Fitting a helical minibinder to a tetratricopeptide repeat protein

A protein surface that mixes oily and charged side chains poses an awkward chemical problem. A binder has to cover the nonpolar parts without stranding nearby charges away from water. The site here, on a tetratricopeptide repeat protein from Priestia, was such a surface, and the binder was a helical miniprotein of 90 residues. All structures and outcomes were computed, with binding judged from models of the complex rather than measured.

The target sequence: MGIHAQYVMNQLEEGKWKEVKREIQEEMKKNPQASDLYCYLAVCLAKQIEESIIFEKMVLNLEMDRALHQALTLNPSSSLAHFVRGIKYRETPLMFGGNYEKSLSYLQRAQDLGFEGIMLPLELAKTYIQLKEMEKAKEQIAYAREINCTHADIKKVENMLQTGR

The starting binder: ESEEDRAVNEGLDLLKKATGDPDLSLAELRATLRELRSLKRRFRRRNPDAEEALERLDNINAVLVFYIRFRRAQSGDEDEEEEEEEEEEE

Folding the sequences together gives this model.
Amino acid sequence: MGIHAQYVMNQLEEGKWKEVKREIQEEMKKNPQASDLYCYLAVCLAKQIEESIIFEKMVLNLEMDRALHQALTLNPSSSLAHFVRGIKYRETPLMFGGNYEKSLSYLQRAQDLGFEGIMLPLELAKTYIQLKEMEKAKEQIAYAREINCTHADIKKVENMLQTGR
Amino acid sequence: ESEEDRAVNEGLDLLKKATGDPDLSLAELRATLRELRSLKRRFRRRNPDAEEALERLDNINAVLVFYIRFRRAQSGDEDEEEEEEEEEEE
């Protein structure tokens, strides 16, 4: 009975980040070499950040860095770890280590490592928009449409492209 | 545990102690910042090409600097910029 990505994402959609974070930490005691657990921890910390005050957010952001570093140490070819780190670099304020160019590099590496699904091109598009690379953002949105043309997030990213935001 | 991980974990522990204890004085916070800066300098001397580790230590330092600025604004103390200049000279 192992922890896997779909279980974690389902629990997070139900708002149960605290419970699943605890489960992940218990599983880490049994399987401290399982790279995916550190990726799941990072995602739980991202949800915790959404509910936290500014200084707690800043410390939790550094805890996310530590989890992602461990994930990549254990599996340097983890497409999931690169994907999450790419998003983190875009979403972190620049004064605290955010970096749009590094965001792009990590997302592209996740792509090269075989990260699958519509969210990768959509997250690439968001980073291209921040870099003012609007034609490249359009290309990624077109690719997302080839995967699932009715996905709700396509319209959200297209709106970001139109406004430059 | 690698040397990078030990240094970053030590830095994070210092930051958590500083931001988690509301009774620490500004002088104690500044002492912690000096300790963090010393940690980075020692690590950099031994590991000048460890870009990711140095970035992680820089991010920890930035959070503590921001926290000290916040605490100084609450107290009305205005010598924060002088400390930042001393750090940059090193």

The binder met the target with its first and third helices. These lay across a nonpolar patch, the target's F55, M58, V59, L62 and F96, and a polar stretch that included its E63, R66, H69 and R85. Each mutant altered the binder and was compared with the best design so far, initially this starting sequence.

The first mutant, D to S at position 5, F to M at 66 and F to Y at 70, was a poorer predicted binder. Serine lost the aspartate's hydrogen bond to the target's H69. Methionine still touched the target's F96 but left F55 and M58, which the phenylalanine had covered, while tyrosine stayed against F55. Either loss could have mattered.

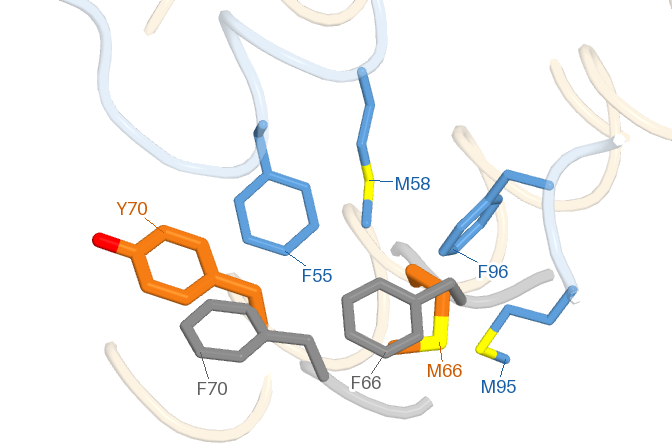
F to M at position 66 and F to Y at 70 near the target's F55, M58, M95 and F96, with old side chains gray, new ones orange and target residues blue. Each close-up shows one of several predicted models, with close polar atoms joined by dashes; the discussion ignores those that don't recur across predictions.

Changing E to I at position 55 and A to M at 62 was predicted to impair binding. The glutamate had made a hydrogen bond to the target's Y89 and a salt bridge to its K102, neither possible for isoleucine. Methionine's new contact with the target's F96 apparently did not compensate.

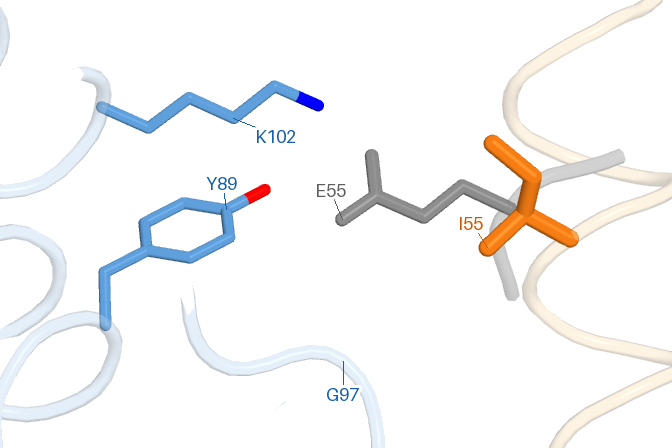
E to I at position 55, with the target's Y89, G97 and K102.

D to G at position 5, N to D at 59 and Y to F at 67 together made a much poorer predicted binder. Glycine lost the bond to the target's H69, and the binder's R56 and E55 let go of the target's H69 and Y89. Phenylalanine kept its contact with the target's F55. Glycine tends to weaken helices, and the new aspartate put a charge by the target's oily L62, so there were several possible causes.

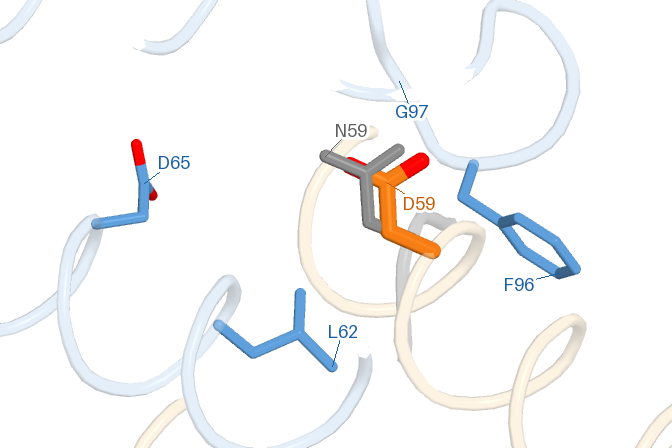
N to D at position 59, with the target's L62, D65, F96 and G97.

Next came N to D at position 9 and R to I at 56, which were predicted to improve binding. Aspartate turned a hydrogen bond with the target's R66 into a salt bridge. Isoleucine gave up the arginine's hydrogen bond to the target's H69 but rested against both H69 and D65. Replacing a positive charge with a compact side chain may have suited the neighborhood of the target's R66. This became the best design so far.

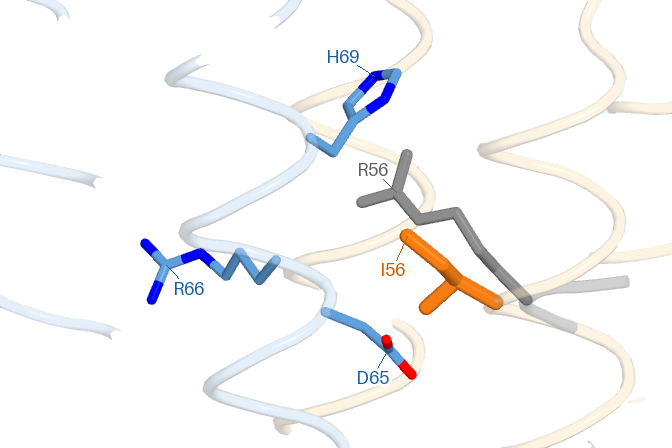
R to I at position 56, with the target's D65, R66 and H69.

D to N at position 9, R to K at 44 and I to R at 56 gave a poorer predicted binder. The salt bridge to the target's R66 reverted to a hydrogen bond, and contact with its D65 disappeared. Position 44 lay off the interface, so this near reversal supported the previous pair of mutations without separating them.

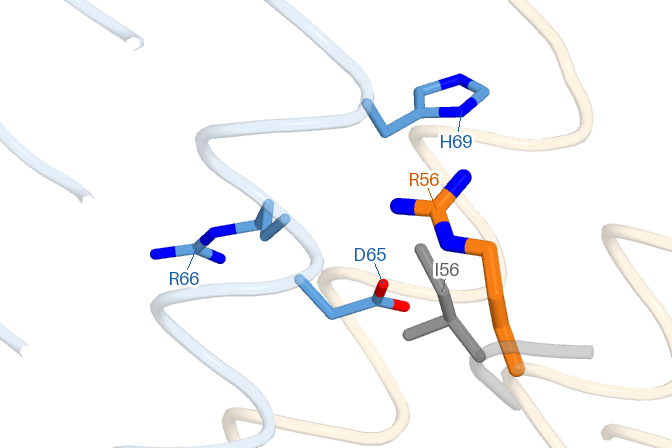
I to R at position 56, with the target's D65, R66 and H69.

A mutant with E to T at position 4, E to D at 52 and V to I at 63 was predicted to impair binding. Threonine lost a hydrogen bond that the glutamate had been making to the target's H69. Aspartate kept the links to the target's H69 and R85, and isoleucine kept those to its M58, L62 and F96. The lost bond was the visible cost, although crowding at 63 was also possible.

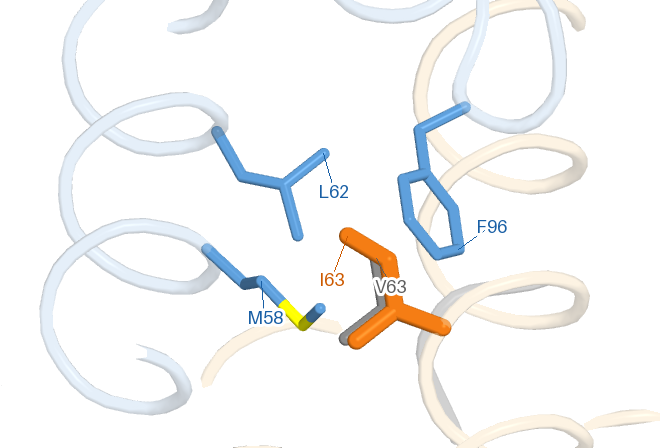
V to I at position 63, with the target's M58, L62 and F96.

Combining D to N at position 5, E to L at 52 and I to V at 56 produced a much poorer predicted binder. Leucine traded the bond to the target's H69 and the salt bridge to R85 for contact with L72. The shorter valine also fell away from that histidine. Asparagine's new hydrogen bond to the target's Q70 seemed a small return.

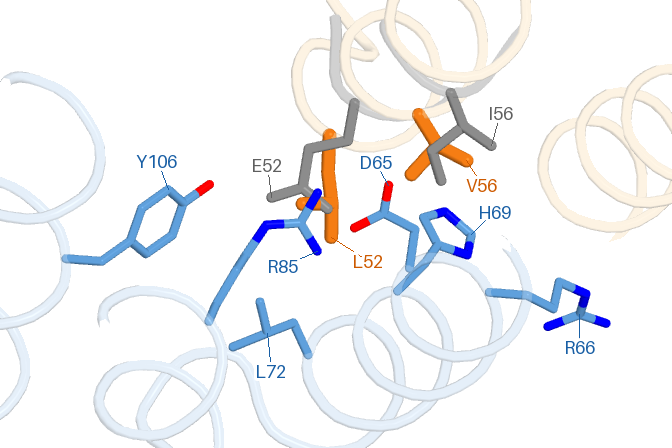
E to L at position 52 and I to V at 56, with the target's D65, R66, H69, L72 and R85.

A to G at position 62 and F to V at 66 were predicted to impair binding severely. Valine reached the target's F96 but not F55 or M58, and glycine removed the alanine's faint contact with the loop carrying the target's M95 and F96. Both replacements also favor helices less, which may have compounded the lost coverage.

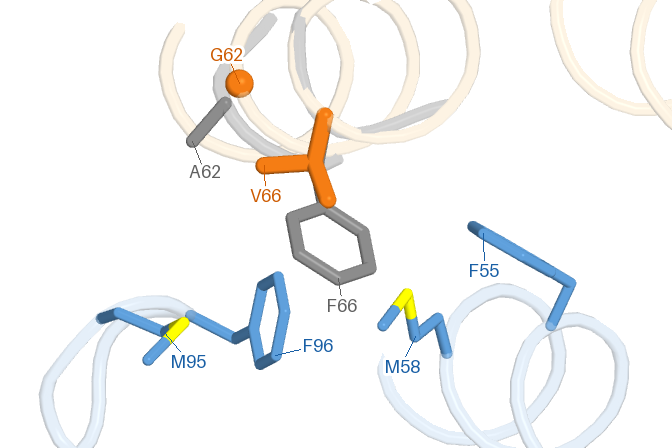
F to V at position 66 and A to G at 62, with the target's F55, M58, M95 and F96.

With L to Q at position 15, T to D at 19 and A to Y at 62, the mutant was a much poorer predicted binder. Glutamine loosened the leucine's contact with the target's V59, aspartate placed a charge against its F55, and tyrosine only grazed its M95. The binder's K16 also lost its salt bridge to the target's E63. Polar groups were probably ill suited to this oily edge.

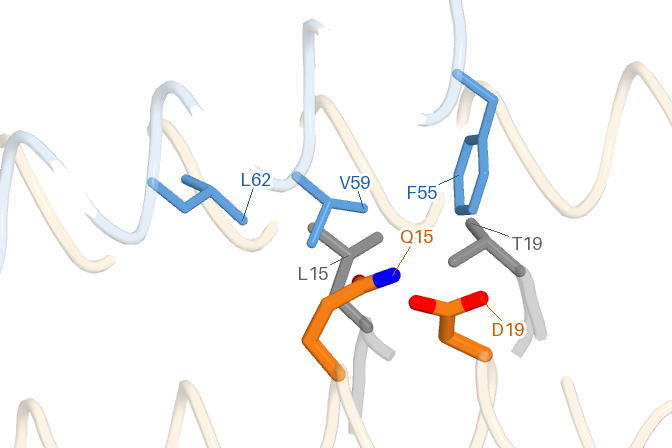
L to Q at position 15 and T to D at 19, with the target's F55, V59 and L62.

D to T at position 5, T to I at 19 and E to D at 89 yielded a better predicted binder. Isoleucine settled against the target's F55, where threonine had only brushed V59. Position 5 remained marginal and 89 stayed out of contact, so the added nonpolar contact was the likeliest explanation. All three mutations were carried forward.

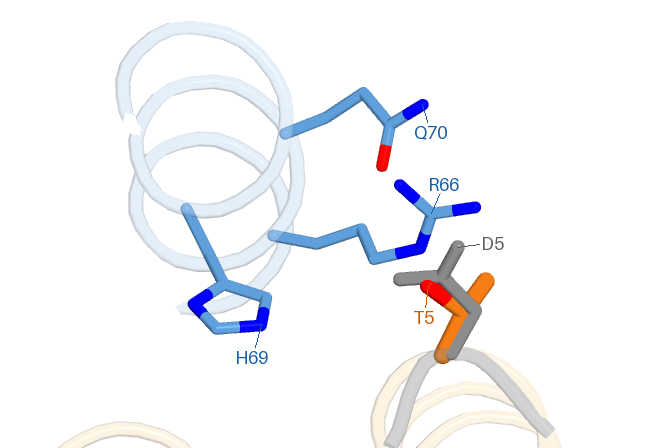
D to T at position 5, with the target's R66, H69 and Q70.

The mutations D to Q at position 9, I to Y at 56 and F to I at 70 were predicted to impair binding greatly. Glutamine reduced the salt bridge with the target's R66 to a hydrogen bond. Tyrosine left the target's H69 and bonded to the backbone of L62, while the binder's V63 lost touch with that leucine, suggesting that the bulky ring disturbed the fit. Isoleucine at 70 still met the target's F55.

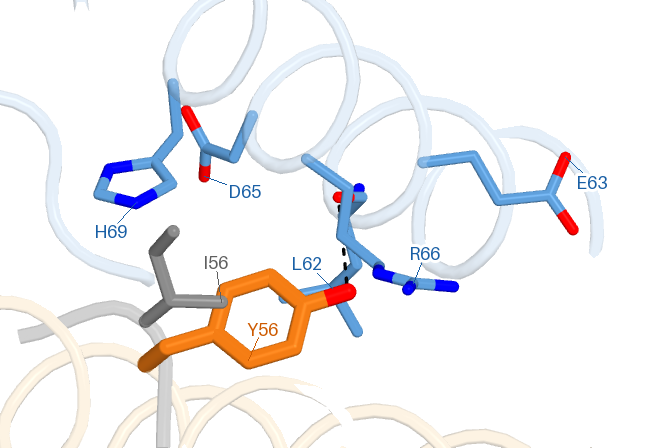
I to Y at position 56, with the target's L62, E63, D65, R66 and H69.

Another mutant carried E to Y at position 52, I to V at 60 and V to I at 63, and was a poorer predicted binder. Tyrosine spread over the target's L68, H69 and L72 and hydrogen bonded to D65, but sacrificed the salt bridge to R85 and the bond to H69. The other two positions kept their nonpolar partners. Broader contact apparently could not replace a well placed charge.

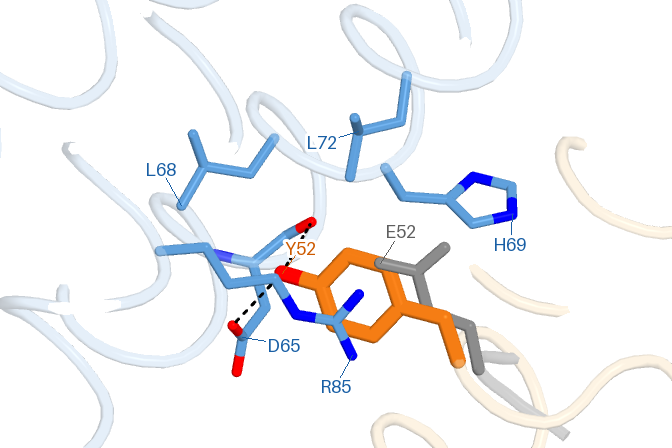
E to Y at position 52, with the target's D65, L68, H69, L72 and R85.

I to R at position 19 with F to A at 66 was predicted to impair binding. Arginine still lay against the target's F55, though it brought a charge to a nonpolar spot. Alanine retained contact with the target's F96 alone, again leaving F55 and M58 without the ring that had spanned them.

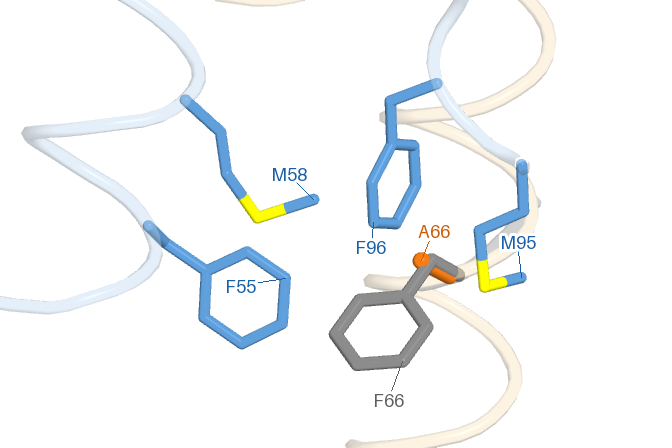
F to A at position 66, with the target's F55, M58, M95 and F96.

Introducing E to I at position 4, E to D at 52 and F to L at 66 gave a poorer predicted binder. Isoleucine touched the target's H69 but could not hydrogen bond to it, whereas aspartate preserved the polar links to H69 and R85. Leucine reached the target's M58 and F96 yet missed F55, as every other replacement at 66 had.

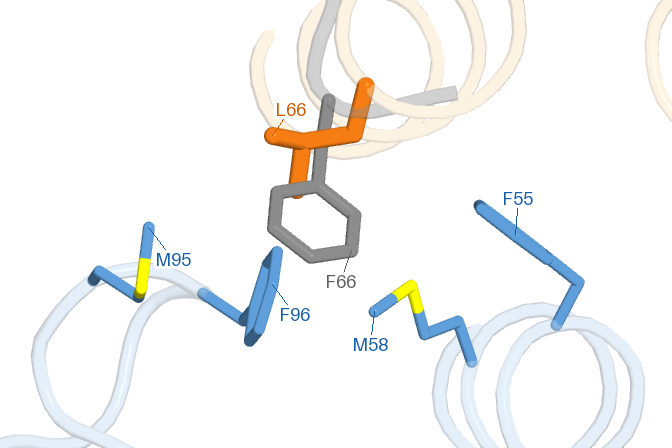
F to L at position 66, with the target's F55, M58, M95 and F96.

D to S at position 9, K to Q at 16 and I to S at 60 were predicted to impair binding sharply. The salt bridges to the target's R66 and E63 both vanished, the latter replaced by a hydrogen bond. Serine at 60 was too small to cover the target's L62, so charge pairing and nonpolar contact suffered together.

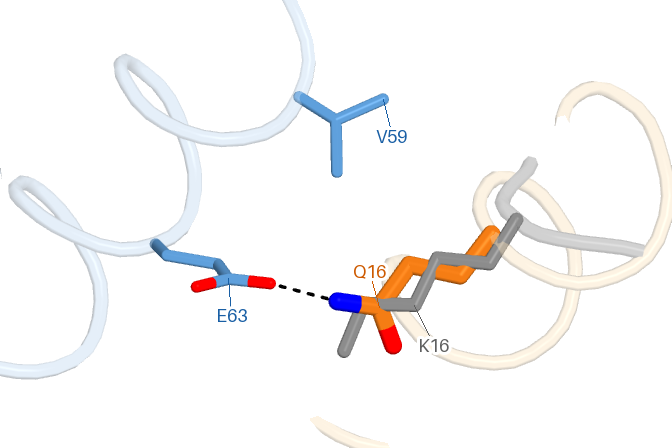
K to Q at position 16, with the target's V59 and E63.

The pair K to L at position 16 and E to K at 52 made a much poorer predicted binder. Leucine kept contact with the target's V59 but could not pair with E63. Lysine gained a hydrogen bond to the target's Y89 but set a positive charge beside R85, probably turning attraction into repulsion.

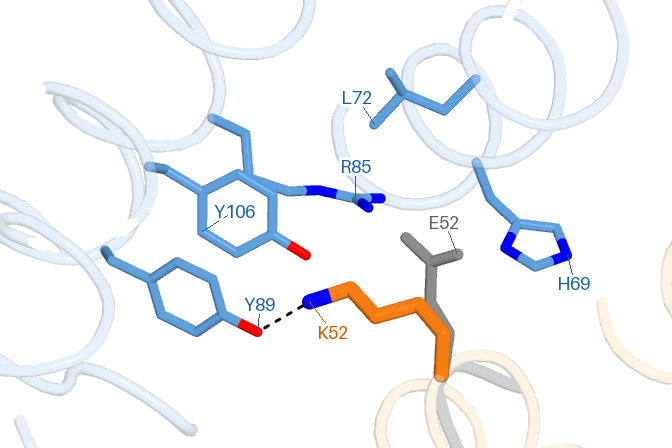
E to K at position 52, with the target's H69, L72, R85, Y89 and Y106.

T to D at position 5 and F to Y at 70 left predicted binding essentially unchanged. Aspartate formed a salt bridge to the target's R66, and tyrosine stayed against its F55. The contacts did not explain why the added bridge brought no gain, and the mutations were not kept.

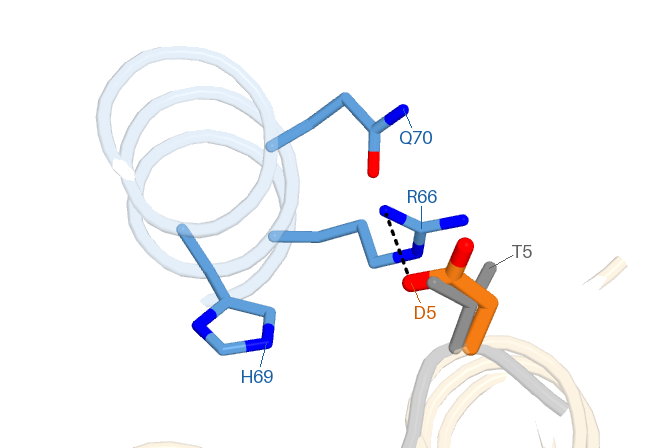
T to D at position 5, with the target's R66, H69 and Q70.

V to I at position 8, E to D at 52 and F to H at 70 were predicted to improve binding. Isoleucine extended the valine's contact with the target's R66 to include H69. Aspartate held on to the target's H69 and R85, and histidine remained against its F55. The added reach at 8 was a plausible cause, particularly as aspartate at 52 had also appeared in poorer mutants, but no mutation was tested alone.

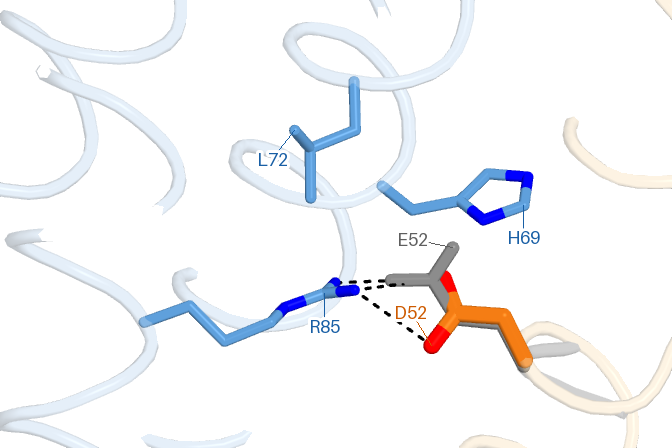
E to D at position 52, with the target's H69, L72 and R85.

That mutant was the best design overall, a much better predicted binder than the start, with a confidently modelled interface. It differed from the start at T5, I8, D9, I19, D52, I56, H70 and D89.

Its sequence: ESEETRAIDEGLDLLKKAIGDPDLSLAELRATLRELRSLKRRFRRRNPDAEDALEILDNINAVLVFYIRHRRAQSGDEDEEEEEEEEEDE

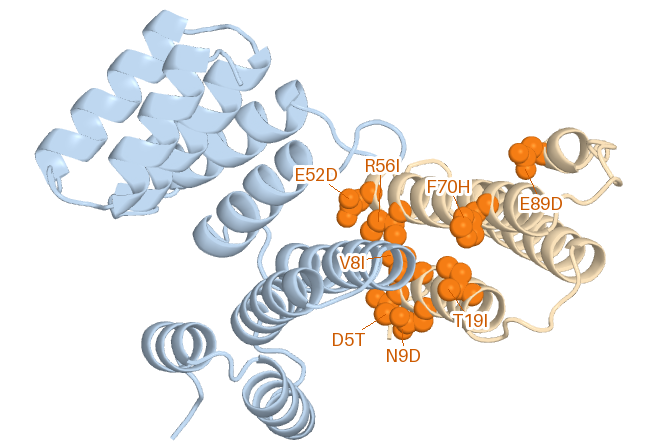
The final complex, with the target pale blue, the binder pale orange and side chains that differ from the start as orange spheres.

For this target, the predictions favored continuous cover over the nonpolar patch. The binder's F66 spanned the target's F55, M58, M95 and F96, and no replacement matched its reach. Around it, the binder's L12, L15, I19, I60 and V63 supplied aliphatic contacts, while Y67 and a ring at 70 flanked the target's F55.

On the polar side, the predictions favored matched charges: aspartate at binder position 9 for the target's R66, lysine at 16 for its E63, either acid at 52 for its R85 and H69, and glutamate at 55 for its K102 and Y89. The target's H69 was best served by a hydrogen bond from the binder's E4, with isoleucines at 8 and 56 alongside.

Because mutations came in groups, these preferences remain inferences. The predictions argued against neutralizing or reversing the paired charges, shrinking position 66, putting a bulky ring at 56, adding polar side chains at 15, 19 or 60, and placing glycine in the binding helices.